Minibinder variants against a family 2 glycosyltransferase

Target, a glycosyltransferase family 2 protein from Pseudomonadota: MRMIKISAVVICFNNEDSIEQCLQSLHMADEIIVLDSFSSDGTLNLLQQFDCTVHQQTFKGFARQKQDAINLATHDWVLLLDSDEFLTTQAQDTIKTWSQNTPNAAAYELPRREWLFWQWSRPWVRMNKFVRLFDRHQAQVSSDLVHESIKSSGQIADLNAVIKHRGETSIKIKISKINQYSQLAAEQKFKQGTRVTIMRLLFYPIWYFFKQYFLRRQIFNGVAGLINAVINSYYAFLKYAKLYELQKNKN

Starting minibinder, 66 residues: SKTAEIMAGLSPEQQQEVIQRLIIAQGDNGSPPAEDADDFSGMTAEERTDALAKMLAAEVLREARQ

This is the structural model for those sequences.
Amino acid sequence: MRMIKISAVVICFNNEDSIEQCLQSLHMADEIIVLDSFSSDGTLNLLQQFDCTVHQQTFKGFARQKQDAINLATHDWVLLLDSDEFLTTQAQDTIKTWSQNTPNAAAYELPRREWLFWQWSRPWVRMNKFVRLFDRHQAQVSSDLVHESIKSSGQIADLNAVIKHRGETSIKIKISKINQYSQLAAEQKFKQGTRVTIMRLLFYPIWYFFKQYFLRRQIFNGVAGLINAVINSYYAFLKYAKLYELQKNKN
Amino acid sequence: SKTAEIMAGLSPEQQQEVIQRLIIAQGDNGSPPAEDADDFSGMTAEERTDALAKMLAAEVLREARQ
Repeated sequence: MRMIKISAVVICFNNEDSIEQCLQSLHMADEIIVLDSFSSDGTLNLLQQFDCTVHQQTFKGFARQKQDAINLATHDWVLLLDSDEFLTTQAQDTIKTWSQNTPNAAAYELPRREWLFWQWSRPWVRMNKFVRLFDRHQAQVSSDLVHESIKSSGQIADLNAVIKHRGETSIKIKISKINQYSQLAAEQKFKQGTRVTIMRLLFYPIWYFFKQYFLRRQIFNGVAGLINAVINSYYAFLKYAKLYELQKNKN
Repeated sequence: SKTAEIMAGLSPEQQQEVIQRLIIAQGDNGSPPAEDADDFSGMTAEERTDALAKMLAAEVLREARQ
């Protein structure tokens, strides 16, 4: 029985608030590679406290940075983690046990639990899964989807190793995000010739709240879930309101 | 990448500001937090990052003239 060697790979920029917890959770990896985009905060000082290899390069986009970081790995198996994420203790133990056995797939999807303002999302809320443990000779970063993802030419299996992610750290940050995304969405829909009707402007946000709060079960997150669903329905309103504005400004 | 081209036209200080705003908008991994998949049909994640970087760079440059 052979121990599978794992290269942990992280990209970062100005992550002094999260990078320490991220790297602490990677102690089962045989090497830790960090690709930094010339951080100006305390990130580089914190990295010095870890047995990790640090490389620096100008930010070229998320997909390119991740692929460049993967290419620096020395072992066949890569564990890709974002700098605002960390492995739970259960995940650390699961990956260690996995490394003691012959892999049954070329890549593995791991579930991710989201931070929501002041709490972790509750267990009853569905967790998204992401390919994060893979054979780098059978997988690569792809930007063909809504977000950067790992595509594998081999079989993909589930590994029940939970990642924690500090995605929705504050209401202020979430509002800033929806302002940018609602503008981008409106512009994309306008470019595609999508027409907004008064019916959609009025009723789509109501439906979107219902979907988020009841169908996606944000109700189980209590007050945080309510706030999140309201803000998401406001995003739905804003994108069509901005589309309507673009249509009116075209004469 | 077009993001790299956009960054090359900025001072190092302006580059750091654009990257920071881009992370706020997309998160560290480029995953949009409230995105509906239909909103961006026909646009890849890289194209979305390039569009946001262009928008944010224009904002940073406009602010520097004040």

The site was rich in aromatic side chains. The binder's first two helices lay against target F13, F59, K60 and F62. Its long central loop ran past target Y181, L184, A185, Y235 and K239, and its third helix reached from the target's S143–H147 loop to target Q180 and Q183. All structures and binding effects described here came from computation, not measurement. Each candidate was built on, and compared with, the best design so far, called the template.

Candidate 1, the I23V/F40M/E46K variant, was predicted to be an equivalent binder to the starting template. In helix 2, the shorter V23 kept target F62 but lost F13. In the loop, M40 touched target V146 in place of Y181, L184 and A185, while K46 in helix 3 stayed hydrogen-bonded to target S143, now backbone to backbone. The mutations may have been individually mild or may have offset each other, and none was kept.

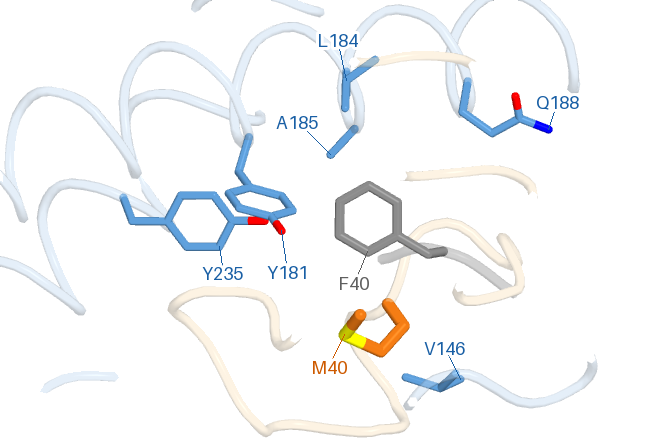
F40M near target V146, Y181, L184 and A185, with the old side chain in gray, the new one in orange and target residues in blue. Here and below, any dashes link polar atoms that lie close in one sampled model; the text follows the consensus of the predictions, so the two can differ.

All told, candidate 2, I19V, was expected to bind the target no differently. Valine still reached target F13 and F59 from helix 2, suggesting that a smaller branched hydrophobe was enough for these rings. Binder D28 also gained a salt bridge to target R112, but the template stayed as it was.

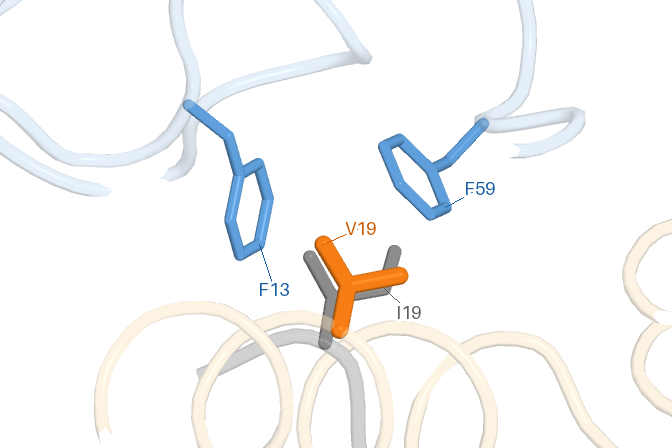
I19V beside target F13 and F59.

In candidate 3, the loop mutation D39E was predicted to be neutral for binding and was not kept. Glutamate preserved the salt bridges to target K189 and K239, moved its hydrogen bond from target Y235 to Y240 and lost contact with A185. Either acid apparently suited the flexible lysines.

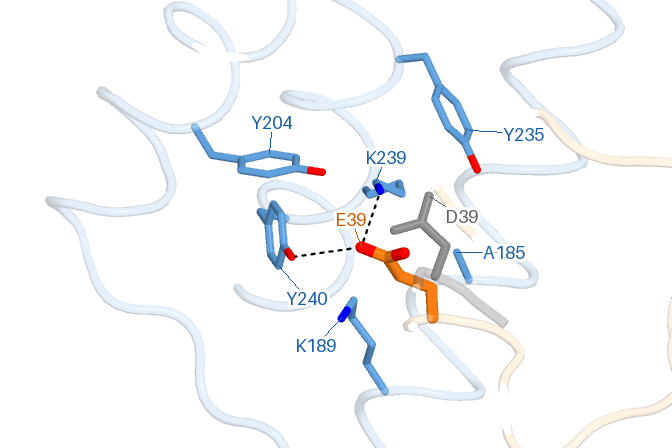
D39E among target K189, Y235, K239 and Y240.

With D28S, P33A and F40S in candidate 4, the modelled association seemed to hold. Binder D28 had lacked a steady partner, whereas S28 hydrogen-bonded to target D82, and A33 grazed target V146 and Y235. Serine at binder position 40 gave up the ring's contacts with target Y181, L184 and A185. The contacts did not explain why that loss was tolerated, and the template was unchanged.

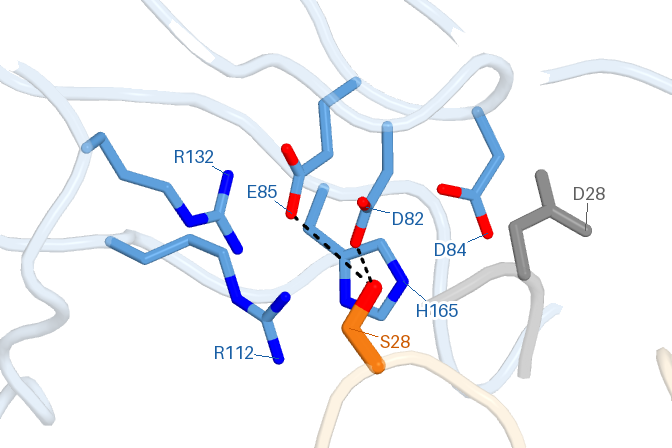
D28S near target D82, D84 and R112, with the old binder laid onto the new pose.

Candidate 5, the N29S/D36F variant, was predicted to be a far stronger binder than the template. Binder D36 had hydrogen-bonded to target Y204 and rested on Y208, whereas F36 settled against target I178, Y181 and Y235. Binder N29 had made only glancing contacts, and S29 formed a backbone hydrogen bond to target K66. Binder A25 and P33 also engaged target Y181. Replacing a charge with a hydrophobic ring among these tyrosines plausibly helped, although the mutations were not tested separately here. This candidate became the template.

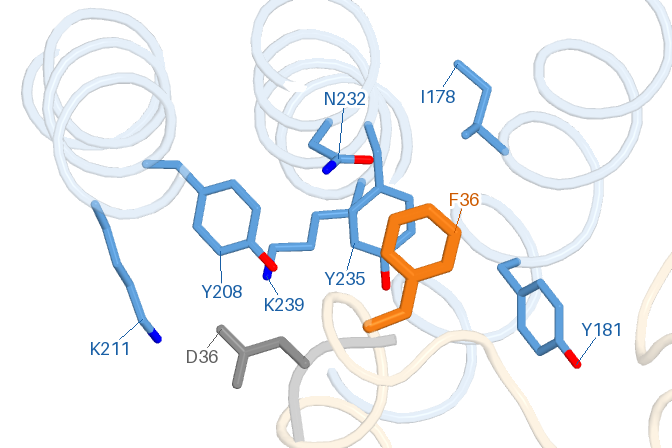
D36F among target I178, Y181, Y208 and Y235.

Overall, candidate 6, T44Y, was computed to bind no differently from the new template. Threonine, just before helix 3, had touched target D144, and tyrosine extended that contact to L145. Binder A45 and E46 lost backbone hydrogen bonds to target S143, which may have cancelled any benefit. T44 was retained.

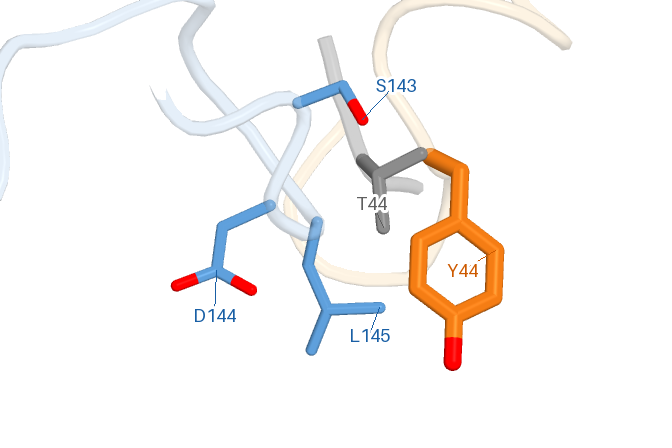
T44Y beside target S143, D144 and L145.

Applied together in candidate 7, I24E and D28P were predicted to be neutral. Binder position 24, in helix 2, only brushed the target with either side chain. In this template, binder D28 hydrogen-bonded to target N15 and S83 but sat near the like charge of D84. Proline removed both the bonds and the repulsion while still touching D84, possibly an even trade. Neither mutation was kept.

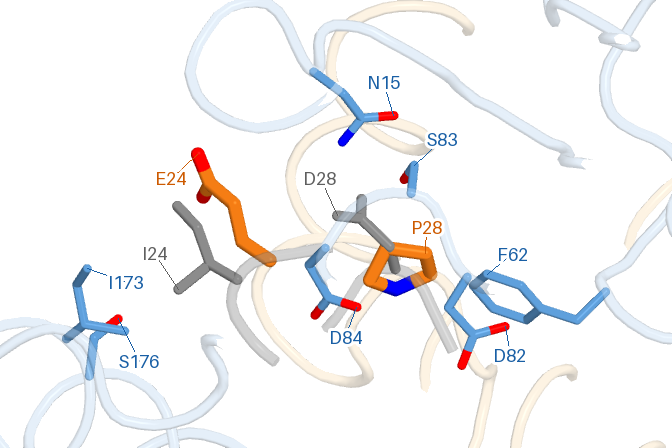
D28P and I24E with target N15, S83, D84, I173 and S176.

With F36A in candidate 8, the predicted association deteriorated. Alanine still touched target Y181 and Y235 but no longer reached I178, and binder A25 lost its backbone hydrogen bond to target Y181. This single mutation suggested that a methyl group filled too little of the hydrophobic space beside the tyrosines. The template kept F36.

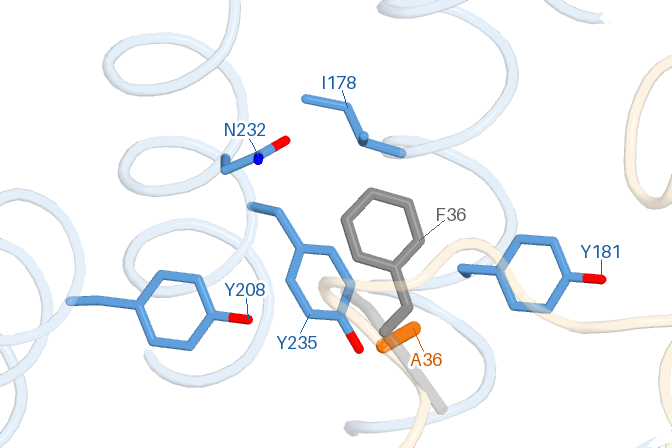
F36A among target I178, Y181 and Y235.

Candidate 9, I24M, was an equivalent binder in the predictions and was set aside. Like isoleucine, methionine only skimmed target I173 and K177, so this exchange of hydrophobes at the edge of the interface probably buried little new surface.

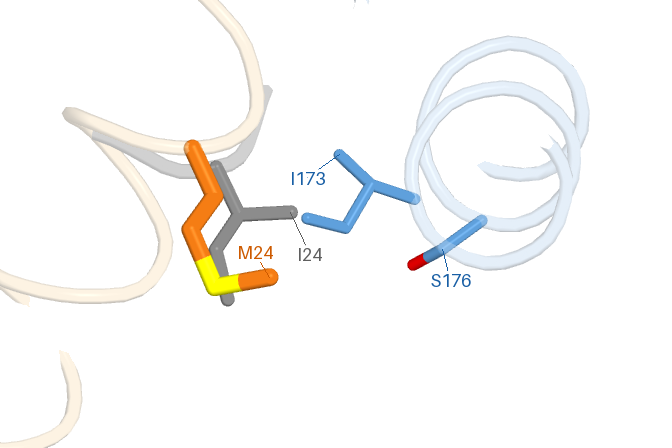
I24M near target I173 and S176.

All told, candidate 10, Q16I with I19V, was expected to bind much as the template did. Binder I16 kept contact with target F13 but could not make glutamine's hydrogen bonds to target S40 and the F38 backbone. Binder V19 again met target F13 and F59. The lost bonds appeared dispensable, as is common where water competes for polar groups. The template was unchanged.

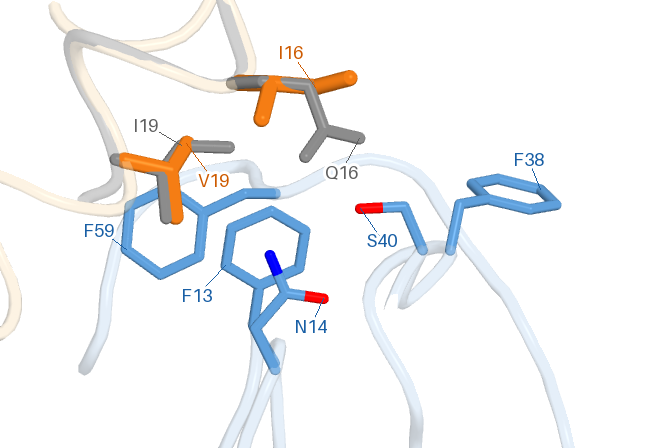
Q16I and I19V with target F13, F38, S40 and F59.

In candidate 11, A25V was predicted to be beneficial for binding. In helix 2, alanine had offered a backbone hydrogen bond to target Y181, whereas valine nestled against both Q180 and Y181. In helix 3, binder M55 gained contact with target L184 and binder E59 hydrogen-bonded to target Q180. The added methyl groups probably improved the fit along this target helix, and the candidate became the template.

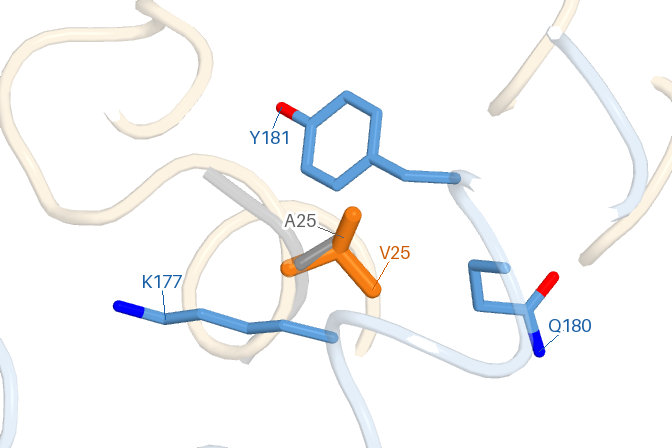
A25V beside target K177, Q180 and Y181.

With D28N in candidate 12, the computed association seemed to hold. Asparagine kept hydrogen bonds to target N15, S83 and D84 without placing a negative charge beside D84. That repulsion was therefore probably a minor net cost, and binder D28 stayed.

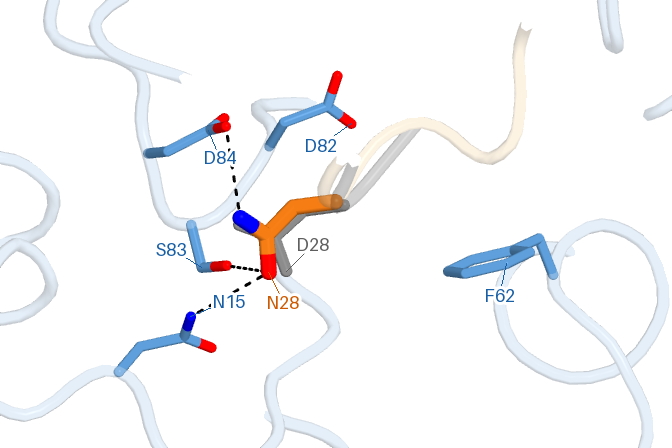
D28N among target N15, S83 and D84.

Candidate 13, the G27W/F40M variant, was predicted to be a far weaker binder than the template and was dropped. Binder G27 had just grazed target F62. Tryptophan pressed against target I11 and F62, and neighbouring binder D28 lost its hydrogen bonds to target N15, S83 and D84. Binder M40 kept target L184 but lost Y181 and A185. Since F40M had been tolerated in candidate 1, the likelier cause was tryptophan distorting the loop through its bulk or the loss of glycine's flexibility, though G27W was never tested alone.

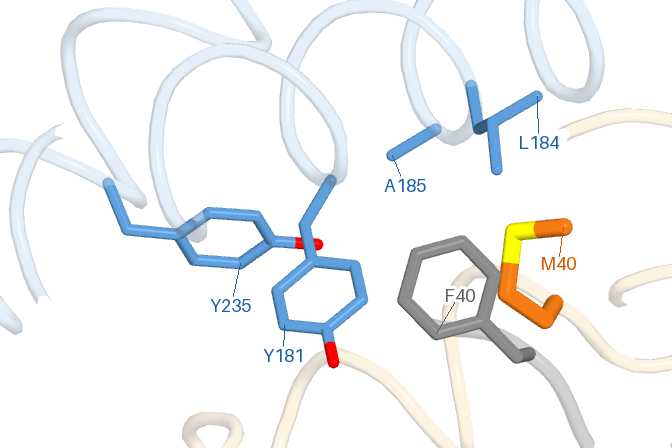
F40M with target Y181, L184, A185 and Y235.

Overall, candidate 14, I24F with T44L, was modelled as binding more weakly. Binder F24 made fuller contact with target I173 and S176 than isoleucine had, while L44 retained only a faint version of threonine's contact with target D144. Both positions had accepted other substitutions, and the contacts did not clearly explain the decline. Neither mutation was carried forward.

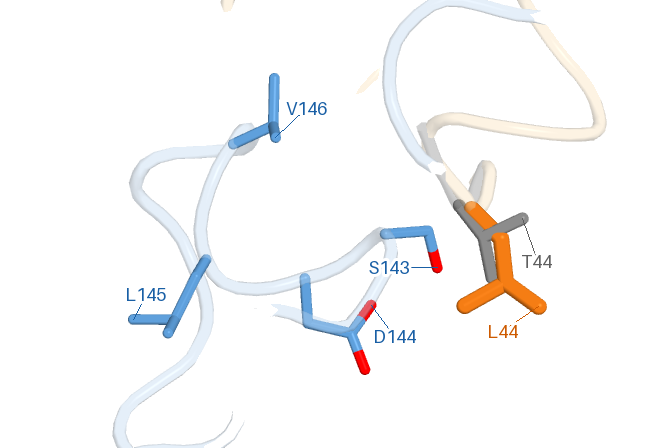
T44L beside target S143, D144, L145 and V146.

Applied together in candidate 15, F36I, F40Y and R48V were predicted to benefit binding. Binder I36 held target Y181 and Y235 without reaching I178, suggesting that hydrophobic bulk could serve there without a ring. Binder Y40 kept phenylalanine's contacts and added hydrogen bonds to target Y235 and the Y181 backbone. In helix 3, V48 lost arginine's hydrogen bond to the target V146 backbone and made only light contact. Binder Q26 also gained a hydrogen bond to target Y181. No single mutation could be credited, and all three entered the template.

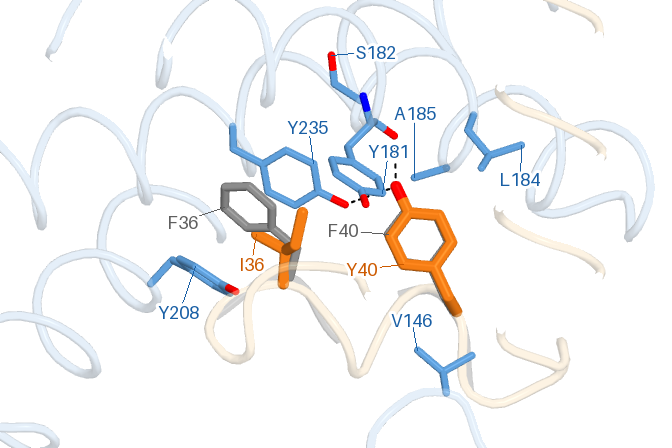
F40Y and F36I among target Y181, L184, A185 and Y235.

With Y40F and A45P in candidate 16, the predicted association seemed to hold. Binder F40 lost tyrosine's hydrogen bonds but stayed against target Y181, L184 and A185. At the start of helix 3, P45 met target V146 more closely than alanine had. Unless proline compensated for its removal, the tyrosine hydroxyl probably contributed little. The template was retained.

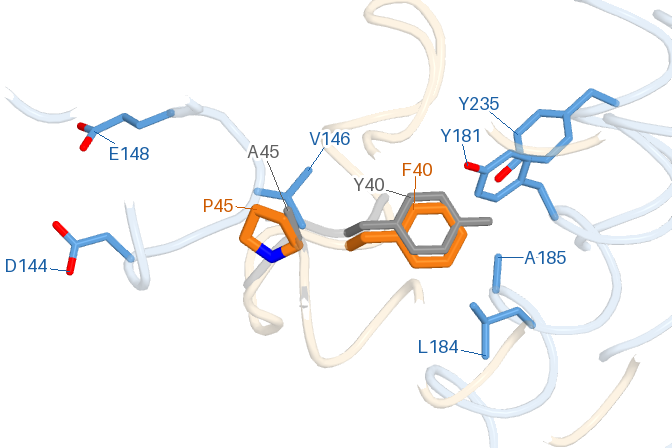
Y40F and A45P with target V146, Y181, L184, A185 and Y235.

The best design overall was candidate 15, which differed from the start by A25V, N29S, D36I, F40Y and R48V. It was predicted to bind far more strongly than the starting binder, and its interface was modelled with confidence.

Final sequence: SKTAEIMAGLSPEQQQEVIQRLIIVQGDSGSPPAEIADDYSGMTAEEVTDALAKMLAAEVLREARQ

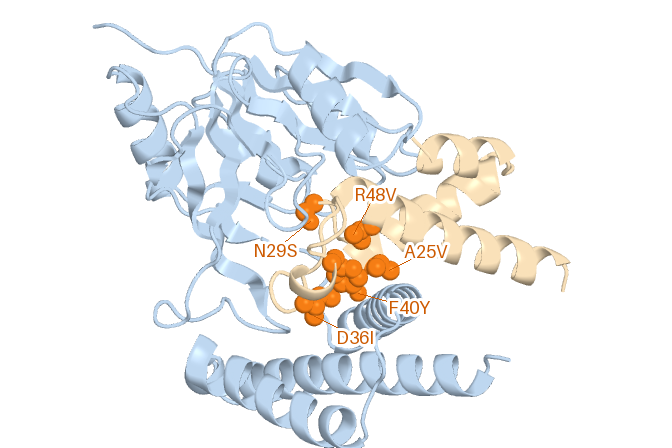
The whole final complex, with the target in pale blue, the binder in pale orange and the side chains that differ from the start as orange spheres.

For this target, the predictions favored hydrophobic contact around target Y181 and Y235. The clearest preferences were a sizeable nonpolar side chain at binder position 36, either phenylalanine or isoleucine, and valine over alanine at binder position 25, against target Q180 and Y181. Every template had an aromatic ring at binder position 40 against target Y181, L184 and A185, although methionine and serine were tolerated in early combinations. Binder S29 and V48 belonged to the favored design, but their separate effects were unknown.

The rest of the favored interface placed aliphatic side chains at binder positions 19 and 23 against target F13, F59 and F62, and an acid at binder position 39 near target K239. Changing the polar contacts at binder positions 16 and 28 made little predicted difference. The predictions argued against alanine at binder position 36, against I24F combined with T44L, and most strongly against G27W combined with F40M, so glycine remained the safer choice at position 27.